Nanobody design against a bacterial DUF2442 domain-containing protein

The target was a bacterial DUF2442 domain-containing protein, or possibly one domain of it. The site comprised short helices, neighbouring loops, a strand residue and the C-terminus.

Target sequence: MLNVSVKAAIHIKSHILEIEFSDGHKQIVDFAPFIFSDGHPDYEKYKSESGFLTFEIVDGNINWDDYTMIFPVEDLYKNHIR

Starting nanobody (VHH) sequence: QVQLVESGGGLVQAGGSLRLSCAASESISSLYAMGWFRQAPGPEREFVATIFIESGTIYYRNSVKGRFTISRDNAKNTVYLQMNNMKPEDTAVYYCAAQRLGDDGGFSGTYYWGQGTQVTVSS

The two are predicted to dock like this:
Amino acid sequence: MLNVSVKAAIHIKSHILEIEFSDGHKQIVDFAPFIFSDGHPDYEKYKSESGFLTFEIVDGNINWDDYTMIFPVEDLYKNHIR
Amino acid sequence: QVQLVESGGGLVQAGGSLRLSCAASESISSLYAMGWFRQAPGPEREFVATIFIESGTIYYRNSVKGRFTISRDNAKNTVYLQMNNMKPEDTAVYYCAAQRLGDDGGFSGTYYWGQGTQVTVSS
Repeated sequence: MLNVSVKAAIHIKSHILEIEFSDGHKQIVDFAPFIFSDGHPDYEKYKSESGFLTFEIVDGNINWDDYTMIFPVEDLYKNHIR
Repeated sequence: QVQLVESGGGLVQAGGSLRLSCAASESISSLYAMGWFRQAPGPEREFVATIFIESGTIYYRNSVKGRFTISRDNAKNTVYLQMNNMKPEDTAVYYCAAQRLGDDGGFSGTYYWGQGTQVTVSS
């Protein structure tokens, strides 16, 4: 299991963030596949850019609305959520 | 089609414990994540806990950390939610949810939801 945390996240466009990790690694992750998946009504508000960009960096990860949407740091690091 | 069946709901006094079960109709090892959401009268549905199956990574809503524990039994295709030190504000219908990834291993998969089980905490 990786022992890294998210240090920062910068919006590139649409639902794409460039994520910087505590070890200096950077990864570009597209969250649209998660957000636009069928059957999860709680992600509806994240379909807009303004809703998507409400995330905060909390406890070393990208957190939407008290864990309503969150991904393992390892998955973000590997870009293994697309 | 994954079918999810919750059980274990009921009435409990404040400070008590309950354990919810969510049985999946097929192997949970093929799922990306399983978790629990809850719906109280009035408030919007809210996240409770999730487990990412491959990594074993677990997240909890802040208000339940230290009181609730999510776990899994792959052999039984079941995910559990152990709820300790329960409070009246935990009263809700609890829904099991699961996400399957697409056939290409990509993220664009399908979410599945159970029918819900009522949990009531009396003060």

All structures and effects on binding described here were computed predictions, not laboratory measurements. Residues are numbered sequentially along each chain, without an antibody numbering scheme.

At the start, the binder's CDR3 and nearby framework covered the target from Pro33 to Tyr43, with CDR3 also reaching the C-terminus. CDR2 and its flanking framework met target Asn61 and the loop from Asp66 to Pro72, while CDR1 contacted target Phe34 and Asp75.

Trial 1. The Tyr59Gly variant's predicted binding underperformed that of the starting design. In CDR2, Tyr59 had hydrogen-bonded to target Asn61 and packed against Tyr67 and Ile70. Glycine has no side chain to do either, which probably explains why the variant could not be placed reliably on the target.

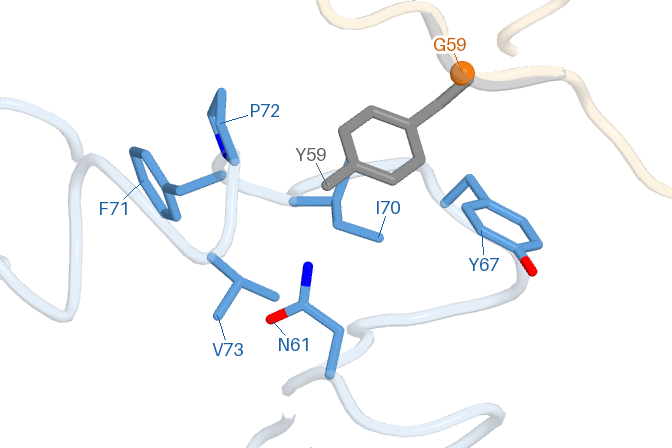
Tyr59Gly overlaid on the earlier pose, with the old side chain in gray, the new residue in orange and target residues, including Asn61, Tyr67 and Ile70, in blue. The close-ups each come from a single predicted structure, whose polar contacts are dashed; the description keeps to bonds found in a majority of the models.

Trial 2. Predicted affinity following Gly102Asp/Tyr111Trp turned out far higher. In CDR3, Trp111 kept the tyrosine's packing against target Gly39, His40 and Tyr43 and its backbone hydrogen bond with Asp38. It exchanged target Ser37 for Phe34, which binder Gln99 stopped packing against. Binder position 102 made no lasting contact before or after, so the larger indole ring was the likelier cause, though it was not tested alone. Both mutations were carried forward.

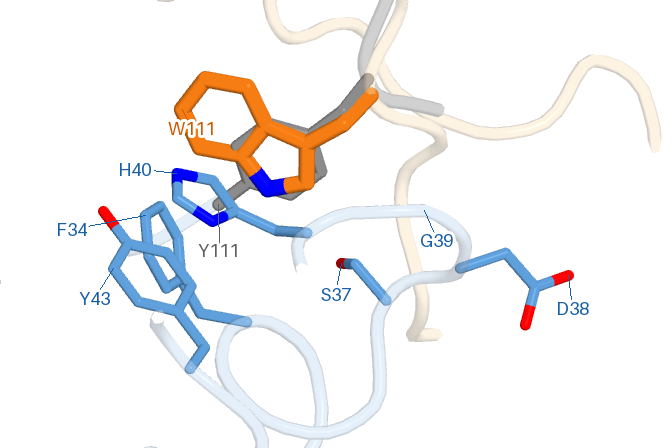
Tyr111Trp among target Phe34, Asp38, Gly39, His40 and Tyr43.

Trial 3. In silico, Phe52Ile/Trp111Ser was expected to lower affinity sharply. Binder Phe52 had rested on target Pro72, and Trp111 against target Phe34, His40 and Tyr43. No dependable complex emerged, plausibly because two aromatic surfaces were removed at once.

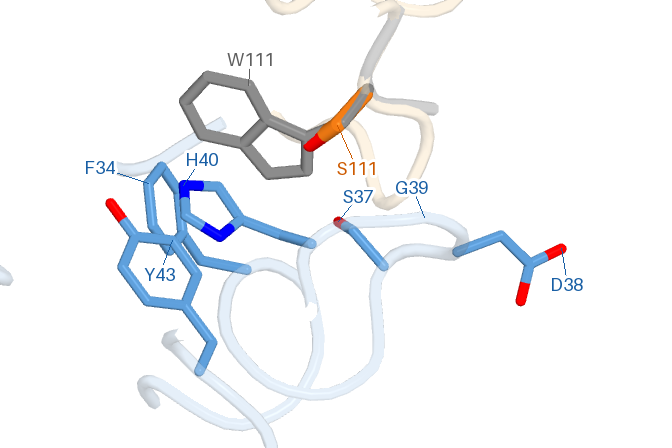
Trp111Ser overlaid on the earlier pose, beside target Phe34, His40 and Tyr43.

Trial 4. The modelled effect of Ser108Ile/Gly109Tyr on binding, judged against the best design so far, was a large reduction. In CDR3, Ser108 had grazed target Ser37, and the Gly109 backbone had hydrogen-bonded to it. The variant's placement was uncertain. Two bulky side chains may have crowded the loop or changed its shape.

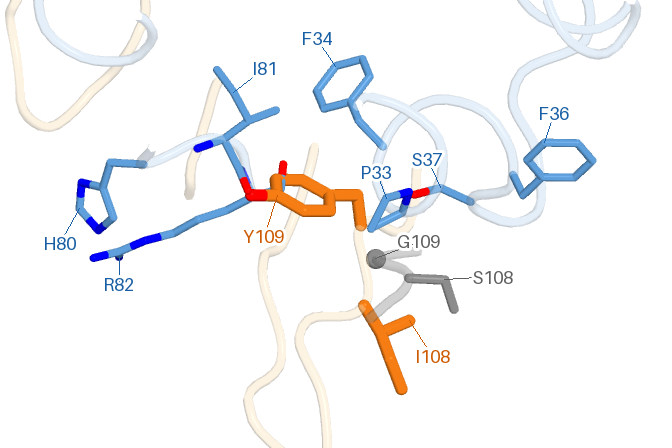
Ser108Ile/Gly109Tyr overlaid on the earlier pose, near target Pro33, Ser37 and Arg82.

Trial 5. The Phe107Tyr variant underperformed the best design so far in predicted binding. This CDR3 ring left target Pro33 to lie against Phe34, Phe71, Asp75 and Ile81, and it gained a hydrogen bond to Asp75. The richer contacts did not explain the decline.

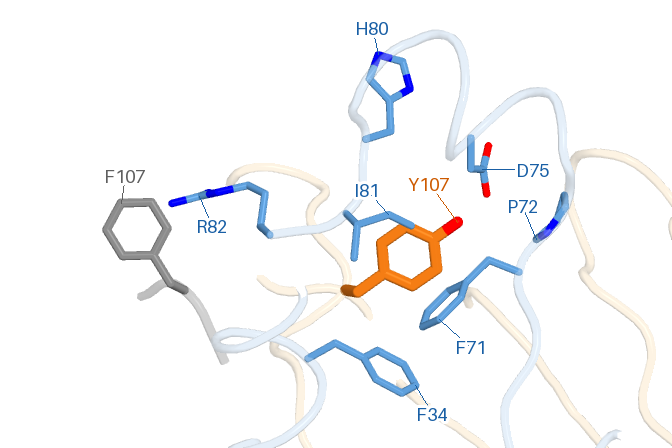
Phe107Tyr with the old binder overlaid on the new pose, near target Phe34, Phe71, Asp75 and Ile81.

Trial 6. Computed affinity following Gln99Tyr turned out much higher. The CDR3 glutamine had only brushed target Phe34, Ser37 and Arg82. Tyrosine packed against them and hydrogen-bonded to Ser37 and the backbone of Arg82. Its ring apparently filled a loosely occupied space that also offered polar partners. The mutation was carried forward.

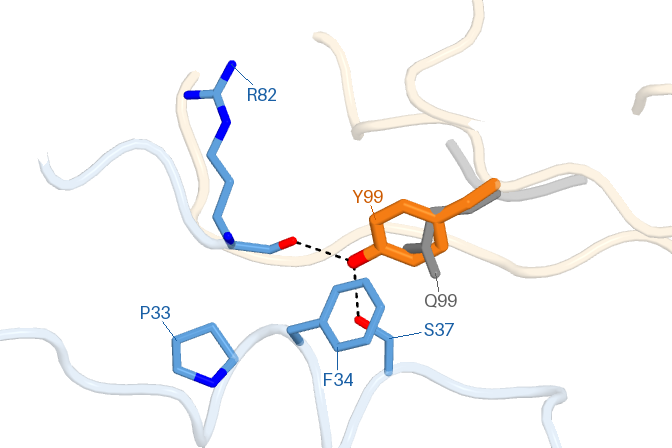
Gln99Tyr beside target Pro33, Phe34, Ser37 and Arg82.

Trial 7. In silico, Thr57Leu/Tyr59Trp was expected to weaken binding greatly. In CDR2, Leu57 only skimmed target Met1 and Pro72, where threonine had packed against the proline. Trp59 lost the tyrosine's hydrogen bond to target Asn61 and its packing against Tyr67 and Ile70. The binder shifted, and its Phe37, Arg61 and Lys65 lost interactions with target Asp42, Asp66 and Tyr67, respectively. The larger side chains may not have fitted the original arrangement.

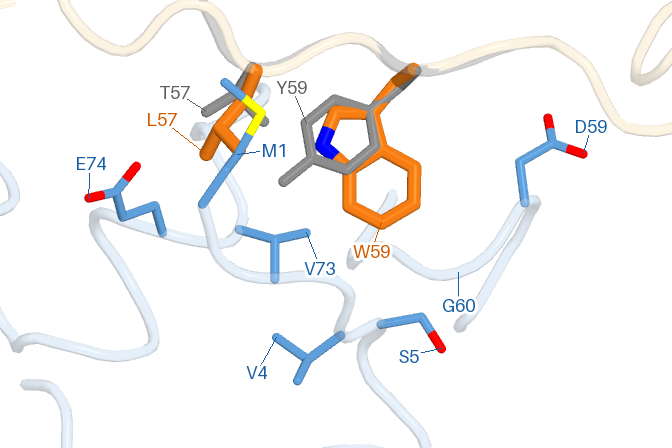
Thr57Leu/Tyr59Trp with the old binder overlaid on the new pose, near target Met1, Asp59, Gly60 and Val73.

Trial 8. The predicted effect of Phe52Tyr/Thr57Ser/Leu101Pro/Trp111Gly on binding was a steep reduction. Binder Phe52 and Thr57 had lain against target Pro72, Leu101 against target Arg82, and Trp111 against the patch around target His40. No reliable binding mode was found. Losing the indole was a plausible cause, but the four effects could not be separated.

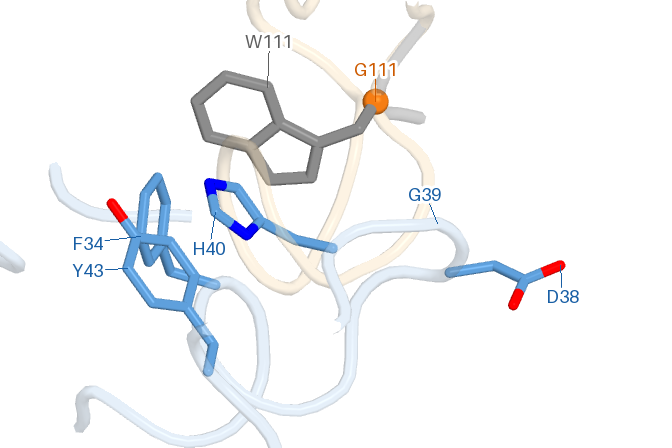
Trp111Gly overlaid on the earlier pose, beside target Phe34, Gly39, His40 and Tyr43.

Trial 9. The Tyr99Gln/Phe107Tyr/Ser108Thr/Gly109Ser variant's modelled binding fell far short of the best design so far. Gln99 still packed against target Phe34 but lost the packing and hydrogen bonds with Ser37 and Arg82. Tyr107 hardly reached target Pro33, and Thr108 held no contact. Ser109 hydrogen-bonded to target Ser37 and Asp38, and binder Tyr59 gained packing against target Phe71, but these additions apparently could not offset the losses.

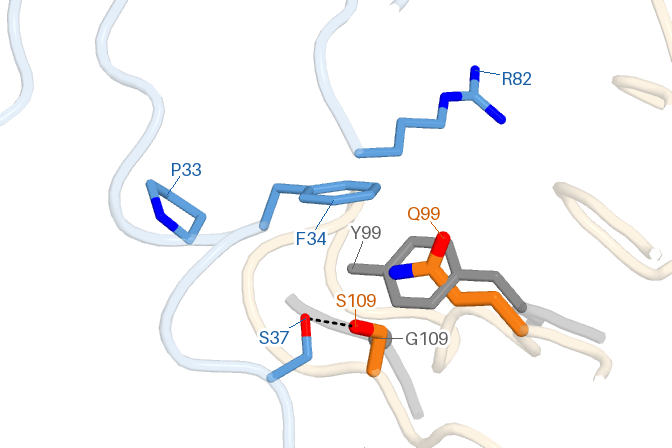
Tyr99Gln/Gly109Ser near target Pro33, Phe34, Ser37 and Arg82.

Trial 10. Predicted affinity following Tyr99Gln/Phe107Arg turned out far lower. The mutations removed one CDR3 ring from target Phe34, Ser37 and Arg82 and another from Pro33, and the complex could not be modelled with confidence. A new positive charge near target Arg82 may have added to the cost.

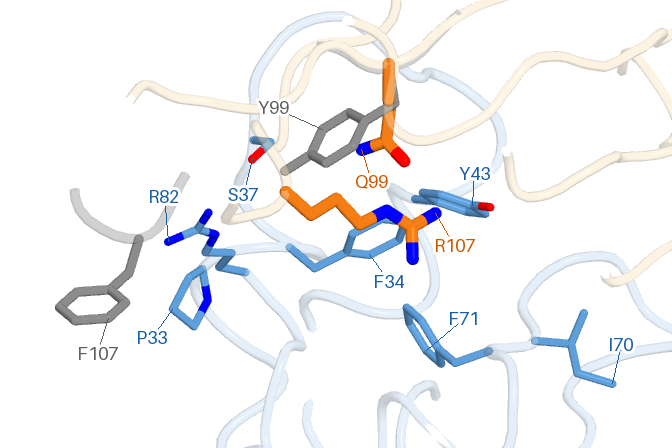
Tyr99Gln/Phe107Arg overlaid on the earlier pose, near target Pro33, Phe34, Ser37 and Arg82.

Trial 11. In silico, Tyr32Glu/Phe52Val/Tyr59Asp/Phe107Glu was expected to cut affinity severely. Binder Tyr32 and Tyr59 had hydrogen-bonded to target Asp75 and Asn61, while Phe52 and Phe107 had covered target Pro72 and Pro33. The variant found no clear position, perhaps because it lost four rings and brought three carboxylates to an already acidic site.

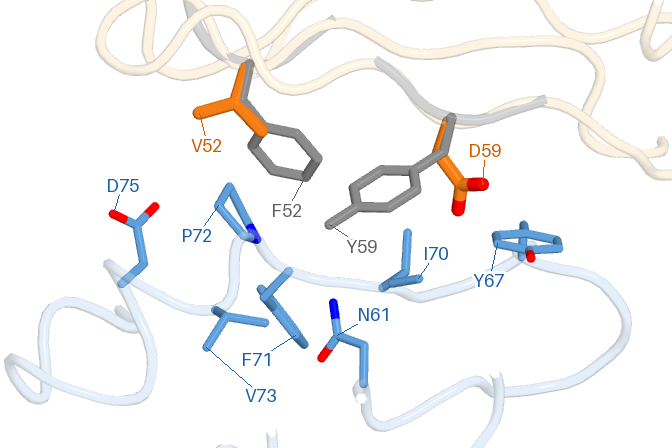
Phe52Val/Tyr59Asp overlaid on the earlier pose, near target Asn61, Tyr67, Ile70 and Pro72.

Trial 12. The computed effect of Glu54Ser/Asp103Ser/Ser108His/Gly109Asp on binding, judged against the best design so far, was an improvement. Asp109 exchanged the glycine's backbone hydrogen bond to target Ser37 for a salt bridge with Arg82, and binder Asp102 gained a backbone hydrogen bond to the same arginine. Binder Ser54, Ser103 and His108 made no stable contact. The charge pairing was therefore the likeliest explanation, although it was not isolated. All four mutations were carried forward.

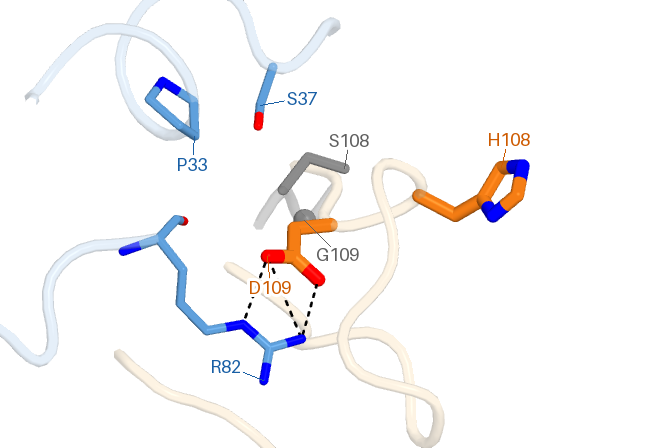
Ser108His/Gly109Asp beside target Pro33, Ser37 and Arg82.

Trial 13. The Thr57Met/Asp102Tyr/Gly105Gln/Thr110Lys variant greatly underperformed the best design so far in predicted binding. Thr57 had sat against target Pro72 and Asp102 had made its backbone hydrogen bond to target Arg82, while Gly105 and Thr110 had lightly touched target Arg82 and Asp38. No trustworthy pose remained. Added bulk or a less negative CDR3 could have been responsible.

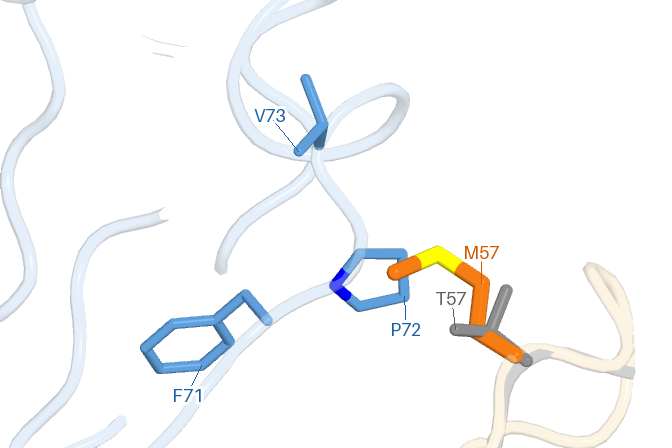
Thr57Met overlaid on the earlier pose, beside target Phe71, Pro72 and Val73.

Trial 14. Modelled affinity following Tyr32Phe turned out much lower. In CDR1, Tyr32 had packed against target Phe34 and Asp75 and hydrogen-bonded to the latter. Removing only the hydroxyl left the binding mode unresolved, which suggested that this hydrogen bond was an important anchor.

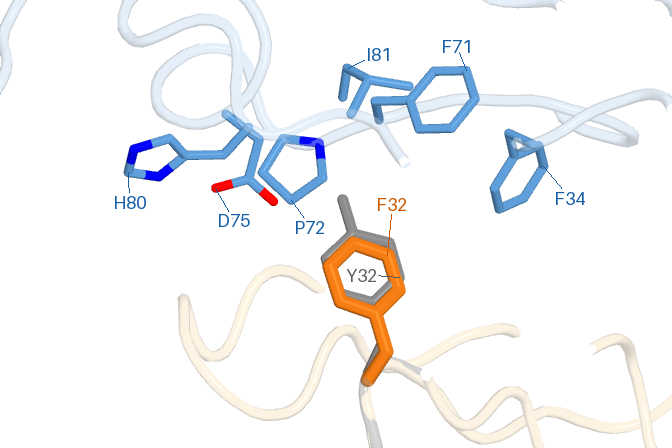
Tyr32Phe overlaid on the earlier pose, near target Phe34 and Asp75.

Trial 15. In silico, Gly106Phe was not expected to alter affinity appreciably. The CDR3 glycine had been in marginal contact with target Arg82, and phenylalanine found no consistent partner, so its ring probably lay outside the interface. The mutation was not kept.

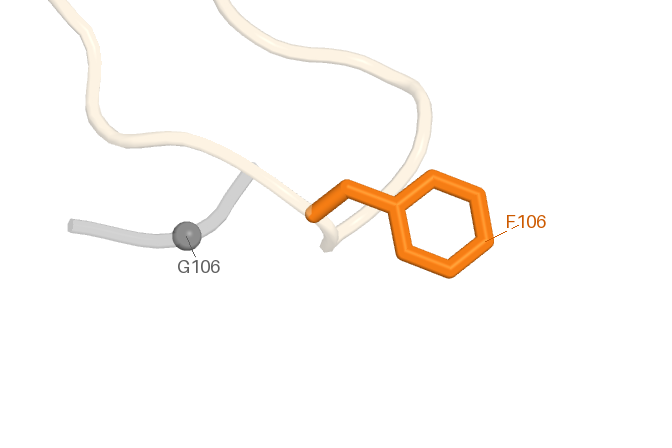
Gly106Phe with the old binder overlaid on the new pose and no target residue close enough to draw.

Trial 16. The predicted effect of Tyr32His on binding was a large reduction. The variant could not be docked with any certainty. Histidine is aromatic and can donate a hydrogen bond, but it was probably too short to reach target Asp75 while packing against Phe34, as tyrosine had.

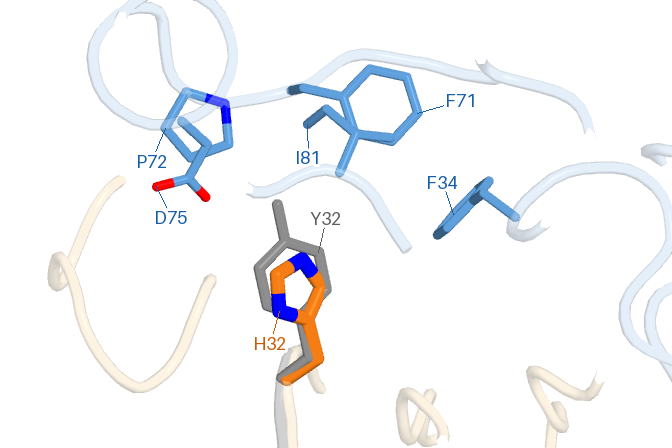
Tyr32His overlaid on the earlier pose, near target Phe34, Phe71 and Asp75.

The best design overall came from trial 12 and was predicted to bind far better than the start. It carried Glu54Ser/Gln99Tyr/Gly102Asp/Asp103Ser/Ser108His/Gly109Asp/Tyr111Trp, and its interface was modelled with confidence.

Final sequence: QVQLVESGGGLVQAGGSLRLSCAASESISSLYAMGWFRQAPGPEREFVATIFISSGTIYYRNSVKGRFTISRDNAKNTVYLQMNNMKPEDTAVYYCAAYRLDSDGGFHDTWYWGQGTQVTVSS

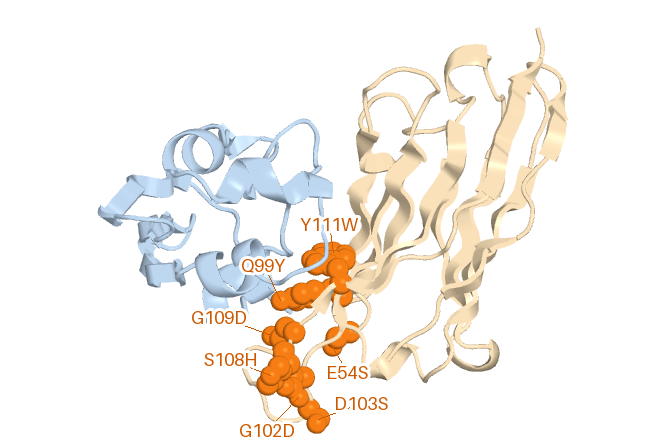
The final complex, with the target in pale blue, the binder in pale orange and side chains that differ from the start as orange spheres.

The predictions favored aromatic side chains that combined packing with well-placed hydrogen bonds. Single mutations supported binder Tyr99 against target Phe34, Ser37 and Arg82, binder Tyr32 against target Asp75, and binder Tyr59 against target Asn61, Tyr67 and Ile70. They also favored phenylalanine over tyrosine at binder position 107. Combined mutations pointed less directly to Trp111 against the target's His40 patch, Asp109 opposite target Arg82, and Phe52 and Thr57 on target Pro72. Framework contacts, including salt bridges from binder Arg45 and Arg61 to target Asp42 and Asp66, completed the interface, though those arginines were never varied.

The predictions disfavored stripping rings from the interface, replacing binder Tyr32 even with similar residues, and enlarging binder positions 57 and 59 together or putting bulky hydrophobic residues at both 108 and 109. A ring with no partner, as at binder position 106, brought no predicted benefit.